# Side-chain swaps in a minibinder against TsaE

The target is the tRNA threonylcarbamoyladenosine biosynthesis protein TsaE from a Dependentiae bacterium.

Target sequence: MSMNVADILENEGKVIFSEDEIEDVVAYLYGQLNDCKIIAFSGPLGAGKTTLIRALLHKCGIKKPVTSPTFIYVNRYINEDGKVFYHFDLYRIESLFDFLDAGFDEYFYEPNSWCFIEWPEIIKSVLPSGTCSIMLNYHNDRRELQIKKL

Starting minibinder sequence: SLERHRQMLRVFREKFREFRKREEKIEASGLPPEKKKEEIDKVLKEIALEVLEKLLEKLGELTDEDIEQIKAVFKKLDPELVQVVEEFVKENQ

Modelled complex:
């Protein structure tokens, strides 16, 4: 049974989904990669950000295990087609300056690459135009996802 | 454009590194905390103006999109820097 995520988002502005519907949400996000080189994932702890990113990376052809890079800020993955994926976790970053000083913003401009960013709040002011911004929230025992393009 | 955005972030990085060095010297001084804050605020406004001047030089002009981006970054540092941006734009139009 599949969910038409694109239609629901277009008509209702948000999609409410359960664990067994995660792959429908991921298929939608995968389709957005043609237009979004950067996807920023906002939402409270435990809302499913890492779960979505892991499933998205697997759909992009990453076969090795995916964990959140909370202490090192970024992990790099490359698929068999040579496409590069950066998984950021900015939970522990202390300032926008630290992000810029580390040169992490240069990854935004690397050709043939995509950035999936957890905890983007401190760097929202420097996300480039064309970034897809996702807000993930609890909805009782399910989840709610909203997406907008910056 | 993306290239303008990239160049803007490079200027931010350069000037914020300079700010941090000057901030470190002030923090290491023997000044009272209130005087340290005054000096840091003064240096921050100087750096903000230098960012604006360097961006204008590199980009040739600052579009409305550029101005909004600069305001968003400066507001995160100190909301009073938004007025610095507005005054700069008025004086250089």
């Amino acid at each position: 049974m599949s969910m038409n995520v694109a239609d629901i988002l277009e008509n209702e502005g948000k999609v409410i989904f359960s664990e067994d519907e995660i792959e429908d949400v991921v298929a939608y996000l995968y389709g957005q990669l043609n237009d979004c080189k950067i996807i920023a994932f906002s939402g409270p702890l435990g809302a499913g950000k890492t779960t979505l990113i892991r499933a998205l990376l697997h759909k992009c052809g990453i076969k090795k295990p995916v964990t959140s890079p909370t202490f090192i800020y970024v992990n790099r993955y490359i698929n068999e087609d040579g496409k590069v994926f950066y998984h950021f976790d900015l939970y522990r970053i202390e300032s926008l300056f630290d992000f810029l000083d580390a040169g992490f913003d240069e990854y935004f401009y690397e050709p043939n690459s995509w950035c999936f960013i957890e905890w983007p709040e401190i760097i929202k002011s420097v996300l480039p135009s064309g970034t897809c911004s996702i807000m993930l929230n609890y909805h009782n025992d399910r989840r709610e996802l909203q997406i907008k393009k910056l | 454009s993306l290239e303008r955005h990239r160049q803007m972030l490079r200027v931010f990085r350069e000037k914020f590194r300079e700010f941090r060095k000057r901030e470190e010297k002030i923090e290491a001084s023997g000044l009272p905390p209130e005087k340290k804050k005054e000096e840091i605020d003064k240096v921050l406004k100087e750096i903000a103006l230098e960012v604006l001047e360097k961006l204008l030089e590199k980009l040739g002009e600052l579009t409305d999109e550029d101005i909004e981006q600069i305001k968003a970054v400066f507001k995160k540092l100190d909301p009073e820097l938004v007025q610095v941006v507005e005054e700069f734009v008025k004086e250089n139009q």

Every structure and binding change described here is a computational prediction, not a measurement.

## 1. R10K + V73A

The R10K + V73A variant underperforms the starting design in silico. On the binder's first helix, Arg10 forms a salt bridge with the target's Glu106, whereas lysine, equally positive but shorter, hardly reaches it. On the third helix, Val73 rests against the target's Leu96 and Ser125, and alanine only grazes that patch.

The binder picks up contacts elsewhere: Phe12 meets Val126, Ala72 meets Ser125, and Gln69 hydrogen-bonds to the Leu127 backbone. These apparently do not compensate, though either swap could be responsible. The starting design remains the parent.

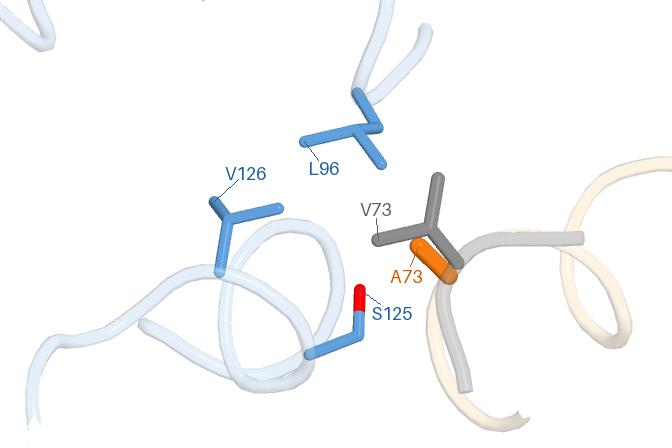
V73A, with the old side chain in gray, the new one in orange, and target residues Leu96, Ser125 and Val126 in blue. Here and below, any dashes link polar atoms that lie close in one sampled model; a bond that most other predictions lack is treated as absent in the text.

## 2. H5W + F16L

Predicted binding is reduced with H5W + F16L, both in the first helix. The binder's His5 hydrogen-bonds to the target's Tyr109 and to the backbone of Val126, while lying against Val126 and Pro128. Tryptophan preserves the Val126 interactions but gives up Tyr109 and Pro128, plausibly because it has only one ring nitrogen where histidine has two.

Further along, Phe16 spans the target's Phe97 and Leu100, and the smaller leucine reaches only Phe97. The binder's Gln69 also loses its hydrogen bond to the Ser125 backbone. Neither swap is kept.

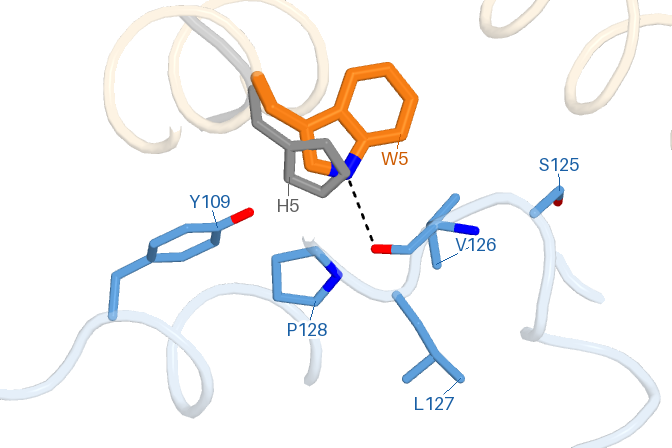
H5W beside target residues Tyr109, Ser125, Val126, Leu127 and Pro128.

## 3. R20K + K76V

R20K + K76V gives a predicted gain. Lysine at binder position 20 lies against the target's Phe97 much as arginine did, and both offer an aliphatic stem to the ring. The clearer change is in the third helix, where Lys76 only brushed the target's Glu121, Ile122 and Ser125. Valine instead settles against Leu96, and at the start of the binder Leu2 gains contact with Pro128.

Trading a loosely engaged charge for a nonpolar side chain beside a leucine is a reasonable explanation, although K76V is not tested alone. This variant becomes the parent.

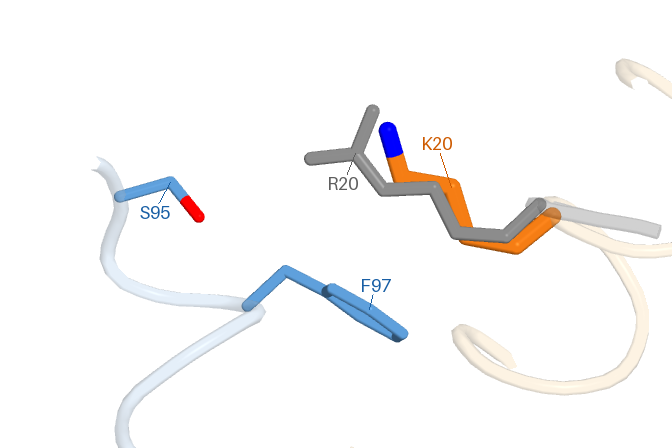
R20K near target residues Ser95 and Phe97.

## 4. R6V + R17Y

Predicted affinity is much lower for R6V + R17Y. In the parent, Arg6 pairs with the target's Glu106 and leans on Tyr109. Arg17 forms a salt bridge with Asp101, hydrogen-bonds to its backbone and touches Phe97.

The variant cannot be placed reliably on the target, so its contacts are unknown. Neither valine nor tyrosine carries a charge, and removing positive groups that face an acidic surface is a likely cause. The parent stands.

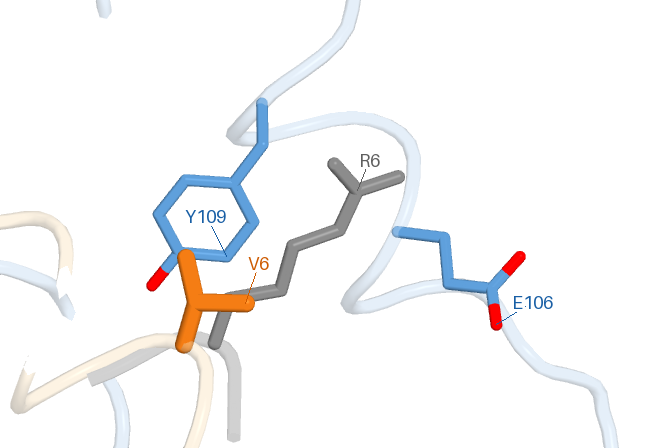
R6V with target residues Glu106 and Tyr109.

## 5. R13D + F16Y

Combining R13D + F16Y is computed to be strongly unfavorable. The binder's Arg13 sits in the middle of the interface, running past the target's Leu100 and Asp101 to form salt bridges with Asp105 and Glu106. Aspartate still touches Leu100 and makes a hydrogen bond to the Asp101 backbone, but it forfeits the salt bridges and puts a negative charge next to Asp101.

Tyr16 retains Phe97 and loses Leu100, as leucine did there. New binder contacts, from Leu9 to Leu100 and from Val73 to Phe97, do not rescue the variant, and it is dropped. The charge reversal is the more obvious suspect.

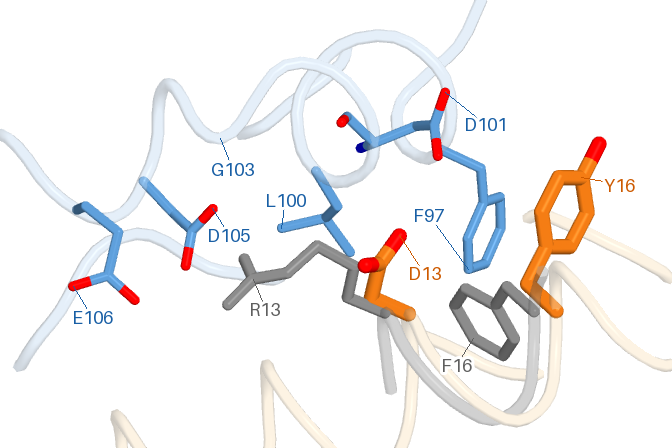
R13D + F16Y facing target residues Phe97, Leu100, Asp101, Gly103, Asp105 and Glu106.

## 6. K20M + V73K

K20M + V73K produces a large predicted loss and is set aside. The parent's Lys20 touches the target's Phe97, and its Val73 sits against Ser125. No dependable binding mode emerges for the variant, so any explanation rests on the parent's geometry.

Methionine ought to be compatible with an aromatic neighbor, although it removes a positive charge. Lysine at 73 brings a long, charged chain into a spot occupied by a compact one. Since alanine also featured in a loss here, the position may favor something of valine's size.

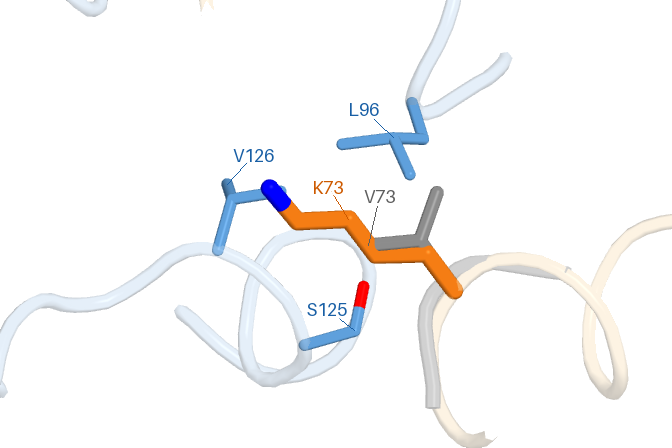
V73K, laid onto the parent's pose, with target residues Leu96, Ser125 and Val126.

## 7. R6L + E65I

In silico, R6L + E65I underperforms the parent by a wide margin. Leucine at binder position 6 maintains contact with the target's Tyr109 but cannot replace the salt bridge to Glu106. Glu65, in the third helix, had only a glancing contact with the target's Ser129, and isoleucine makes no lasting contact at all. The binder's Leu2 also slips off Pro128.

Position 65 is peripheral, so the lost charge at 6 seems the likelier cause. Both swaps are discarded.

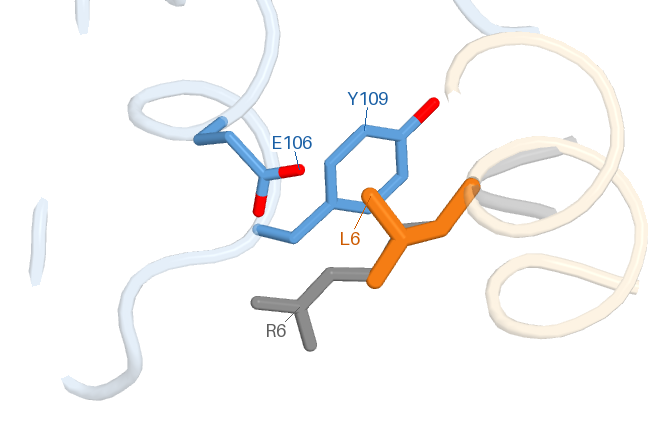
R6L next to target residues Glu106 and Tyr109.

## 8. H5N + F74L

For H5N + F74L, predicted affinity is lower. Asparagine can donate and accept hydrogen bonds, yet at binder position 5 it reproduces none of histidine's bonds to Tyr109 or the Val126 backbone. It merely skims Tyr109, and both it and Leu2 are out of contact with the target's Pro128. Polarity alone seems insufficient without the ring's reach and shape.

Neither phenylalanine nor leucine at binder position 74 engages the target steadily, so any effect there would be indirect. The parent is retained.

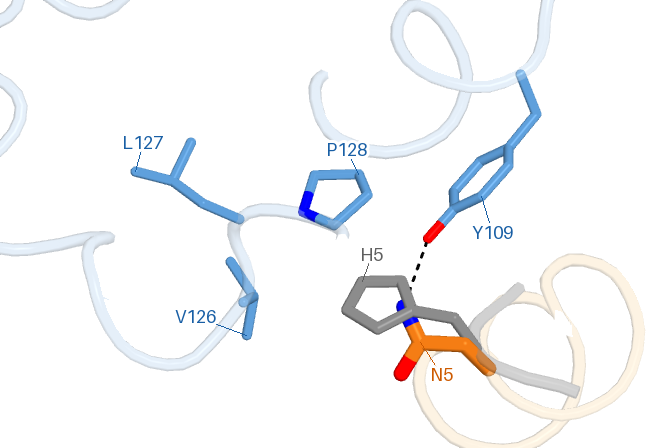
H5N among target residues Tyr109, Val126, Leu127 and Pro128.

## 9. L9F + V73M

Predicted binding is sharply reduced by L9F + V73M. The binder's Leu9 fits between the target's Asp105 and Val126, and Val73 meets the same loop at Ser125. Both swaps stay hydrophobic while adding bulk, and the resulting complex is too uncertain to read for contacts.

Crowding against this loop could keep the binder's helices from seating, but that is an inference from the parent. Neither swap goes forward.

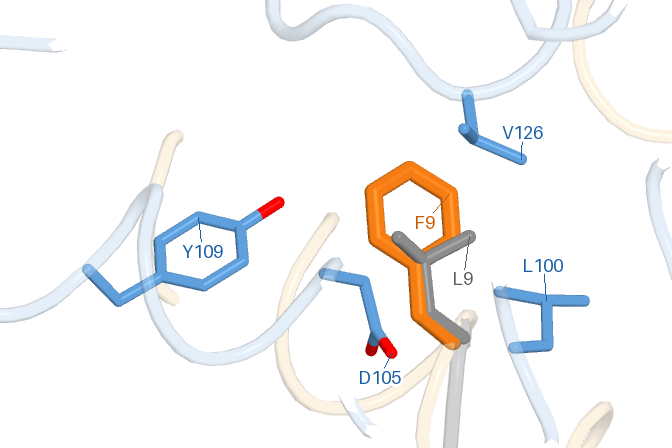
L9F surrounded by target residues Leu100, Asp105, Tyr109 and Val126.

## 10. R6Y + R17L

A large predicted loss follows from R6Y + R17L. The binder's Tyr6 lies against both Glu106 and Tyr109 but offers no charge to the glutamate. Leu17 scarcely reaches the target's Asp101, giving up arginine's salt bridge, backbone hydrogen bond and Phe97 contact.

The disturbance spreads to the binder's unchanged Arg13, which loses its salt bridges to Asp105 and Glu106 and instead hydrogen-bonds to the Leu100 backbone. His5 gains contact with Val126 and Leu9 with Tyr109, but added packing appears to be a poor exchange for the charge network. The parent stays.

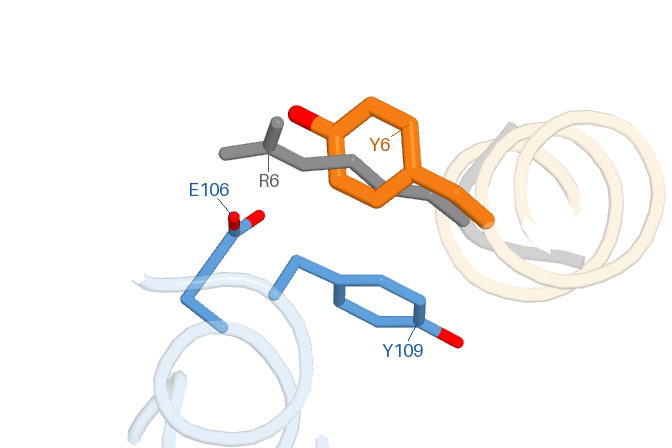
R6Y alongside target residues Glu106 and Tyr109.

## 11. R6L + A72P

The pair R6L + A72P is computed to be highly unfavorable. Once again, the binder's Leu6 holds Tyr109 and loses the salt bridge to Glu106. Proline at 72 makes fuller contact with the target's Ser125 than alanine did, but it lacks a backbone NH and may distort the third helix.

The hold on the target's loop loosens: His5 and Gln69 lose their backbone hydrogen bonds to Val126 and Ser125, respectively, although His5 now rests against Val126. Leu2 also leaves Pro128. The variant is not carried on.

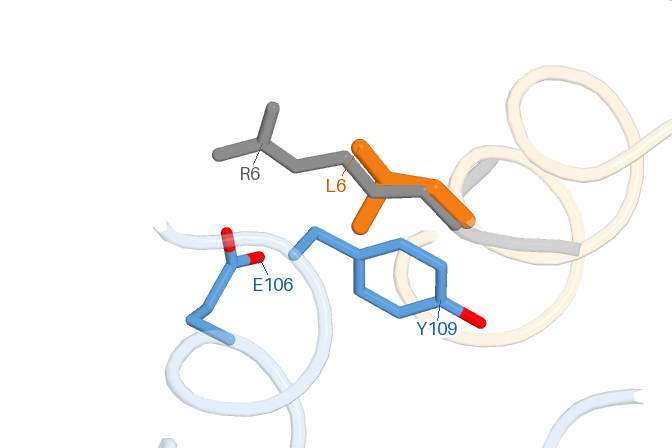
R6L and target residues Glu106 and Tyr109.

## 12. H5A + E65L

With H5A + E65L, predicted binding is reduced. Alanine at binder position 5 has no side-chain hydrogen-bonding groups and makes only faint contact with the target's Tyr109. The links to Val126 and Pro128 disappear, as does Leu2's contact with Pro128. Leu65, like isoleucine before it, finds no stable partner.

Large, polar and small replacements for His5 have each lost the Tyr109 hydrogen bond, which suggests a specific fit for histidine. The parent is unchanged.

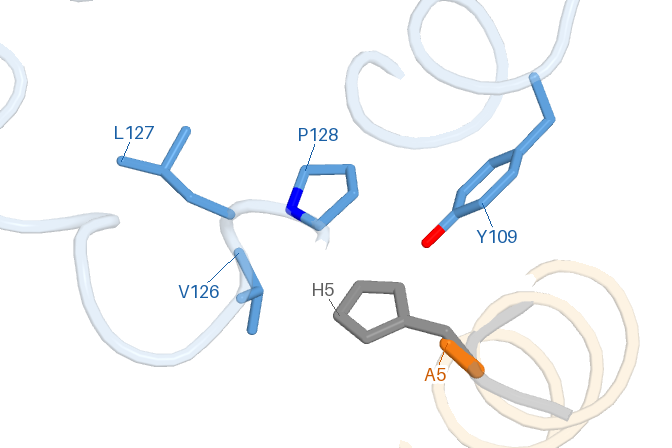
H5A opposite target residues Tyr109, Val126, Leu127 and Pro128.

## 13. R6L + R13Q

R6L + R13Q has far lower predicted affinity than the parent. These swaps remove binder arginines that converge on the target's Glu106, with Arg13 also serving Asp105. Glutamine is polar but neutral and shorter, so it cannot form those salt bridges.

The modelled complex is too uncertain to show what takes their place. R6L has accompanied large losses with other partners, so the cost of R13Q itself cannot be separated out. Both are left behind.

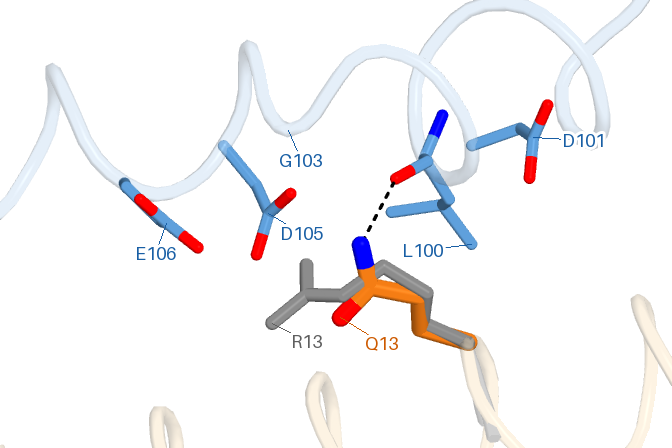
R13Q near target residues Leu100, Asp101, Gly103, Asp105 and Glu106.

## 14. L9R + R17M

The L9R + R17M variant heavily underperforms in silico and is not kept. Arginine at binder position 9 could in principle pair with the target's Asp105, but it replaces a leucine that also lies against the nonpolar Val126. Like phenylalanine, it may be too large for the space.

Methionine at 17 retains a long, flexible chain without the charged group that engages Asp101. The variant has no well-defined placement on the target, so these explanations remain tentative.

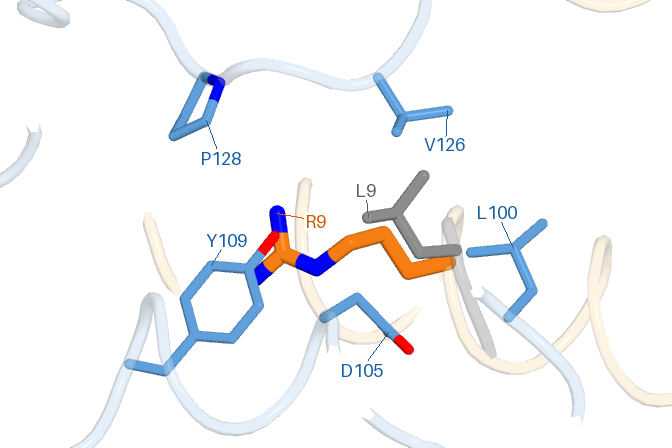
L9R, laid onto the parent's pose, with target residues Leu100, Asp105, Tyr109, Val126 and Pro128.

## 15. Q7T + L77F

Predicted binding is improved by Q7T + L77F. Position 7, in the binder's first helix, has no consistent contact with the target as either glutamine or threonine. In the third helix, Leu77 also lacked one, but phenylalanine reaches the target's Phe97, joining the binder's Phe16, Arg17 and Lys20 around that ring.

The new aromatic contact is the probable source of the gain, though an indirect effect of Q7T is not excluded. The binder's Phe16 loses Leu100 here, so that contact seems dispensable and may not explain the earlier losses involving position 16. Both swaps are kept.

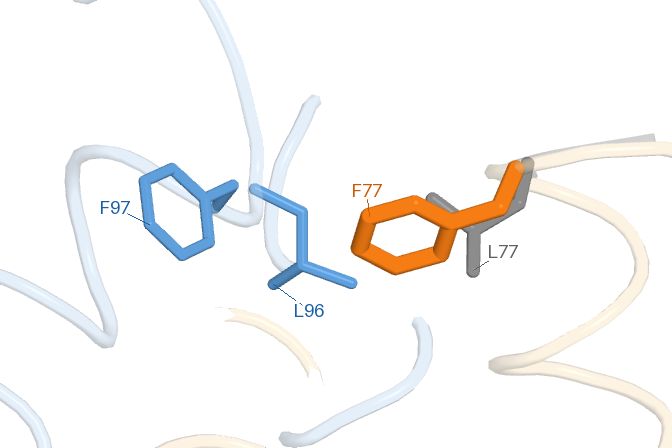
L77F beside target residues Leu96 and Phe97.

## The final design

The best design carries Q7T + R20K + K76V + L77F. Its predicted binding is much improved over the start, and its interface is modelled with confidence.

Final sequence: SLERHRTMLRVFREKFREFKKREEKIEASGLPPEKKKEEIDKVLKEIALEVLEKLLEKLGELTDEDIEQIKAVFKVFDPELVQVVEEFVKENQ

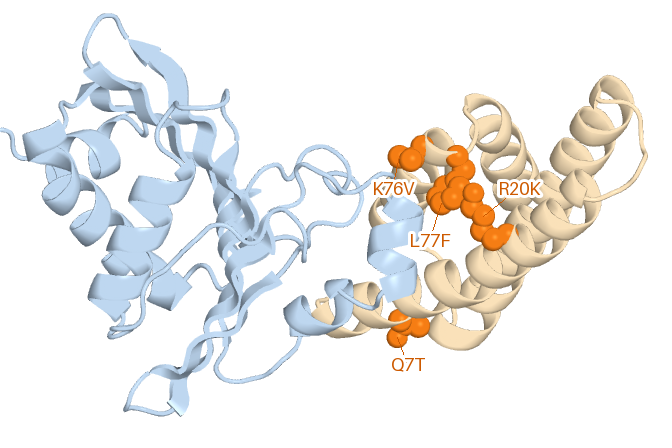
The whole final complex, with the target in pale blue, the binder in pale orange, and side chains that differ from the start as orange spheres.

## What this target wants from a binder

Because every variant changes two residues, these preferences are inferred from patterns. The predictions favor long, positive side chains along the binder's first helix, facing the target's acidic patch: Arg6 and Arg10 for Glu106, Arg13 for Asp105 and Glu106, and Arg17 for Asp101. Every variant that removes the charge at 6, 13 or 17 suffers a large predicted loss, and even lysine at 10 loses its salt bridge.

Around the target's Tyr109 and its Ser125 to Pro128 loop, they favor a close fit. The binder's His5 and Gln69 supply hydrogen bonds, while Leu2, Leu9 and Val73 supply moderately sized nonpolar surfaces.

The predicted gains both come with added hydrophobic contact from the third helix, with Val76 against the target's Leu96 and Phe77 against Phe97. The binder's Phe16 and the stem of Lys20 help cover Phe97.

The predictions argue against neutral or acidic replacements for the interface arginines, replacing His5, extra bulk or charge at 9 and 73, and probably proline at 72. Hydrophobic swaps at 65 add no contact with the target.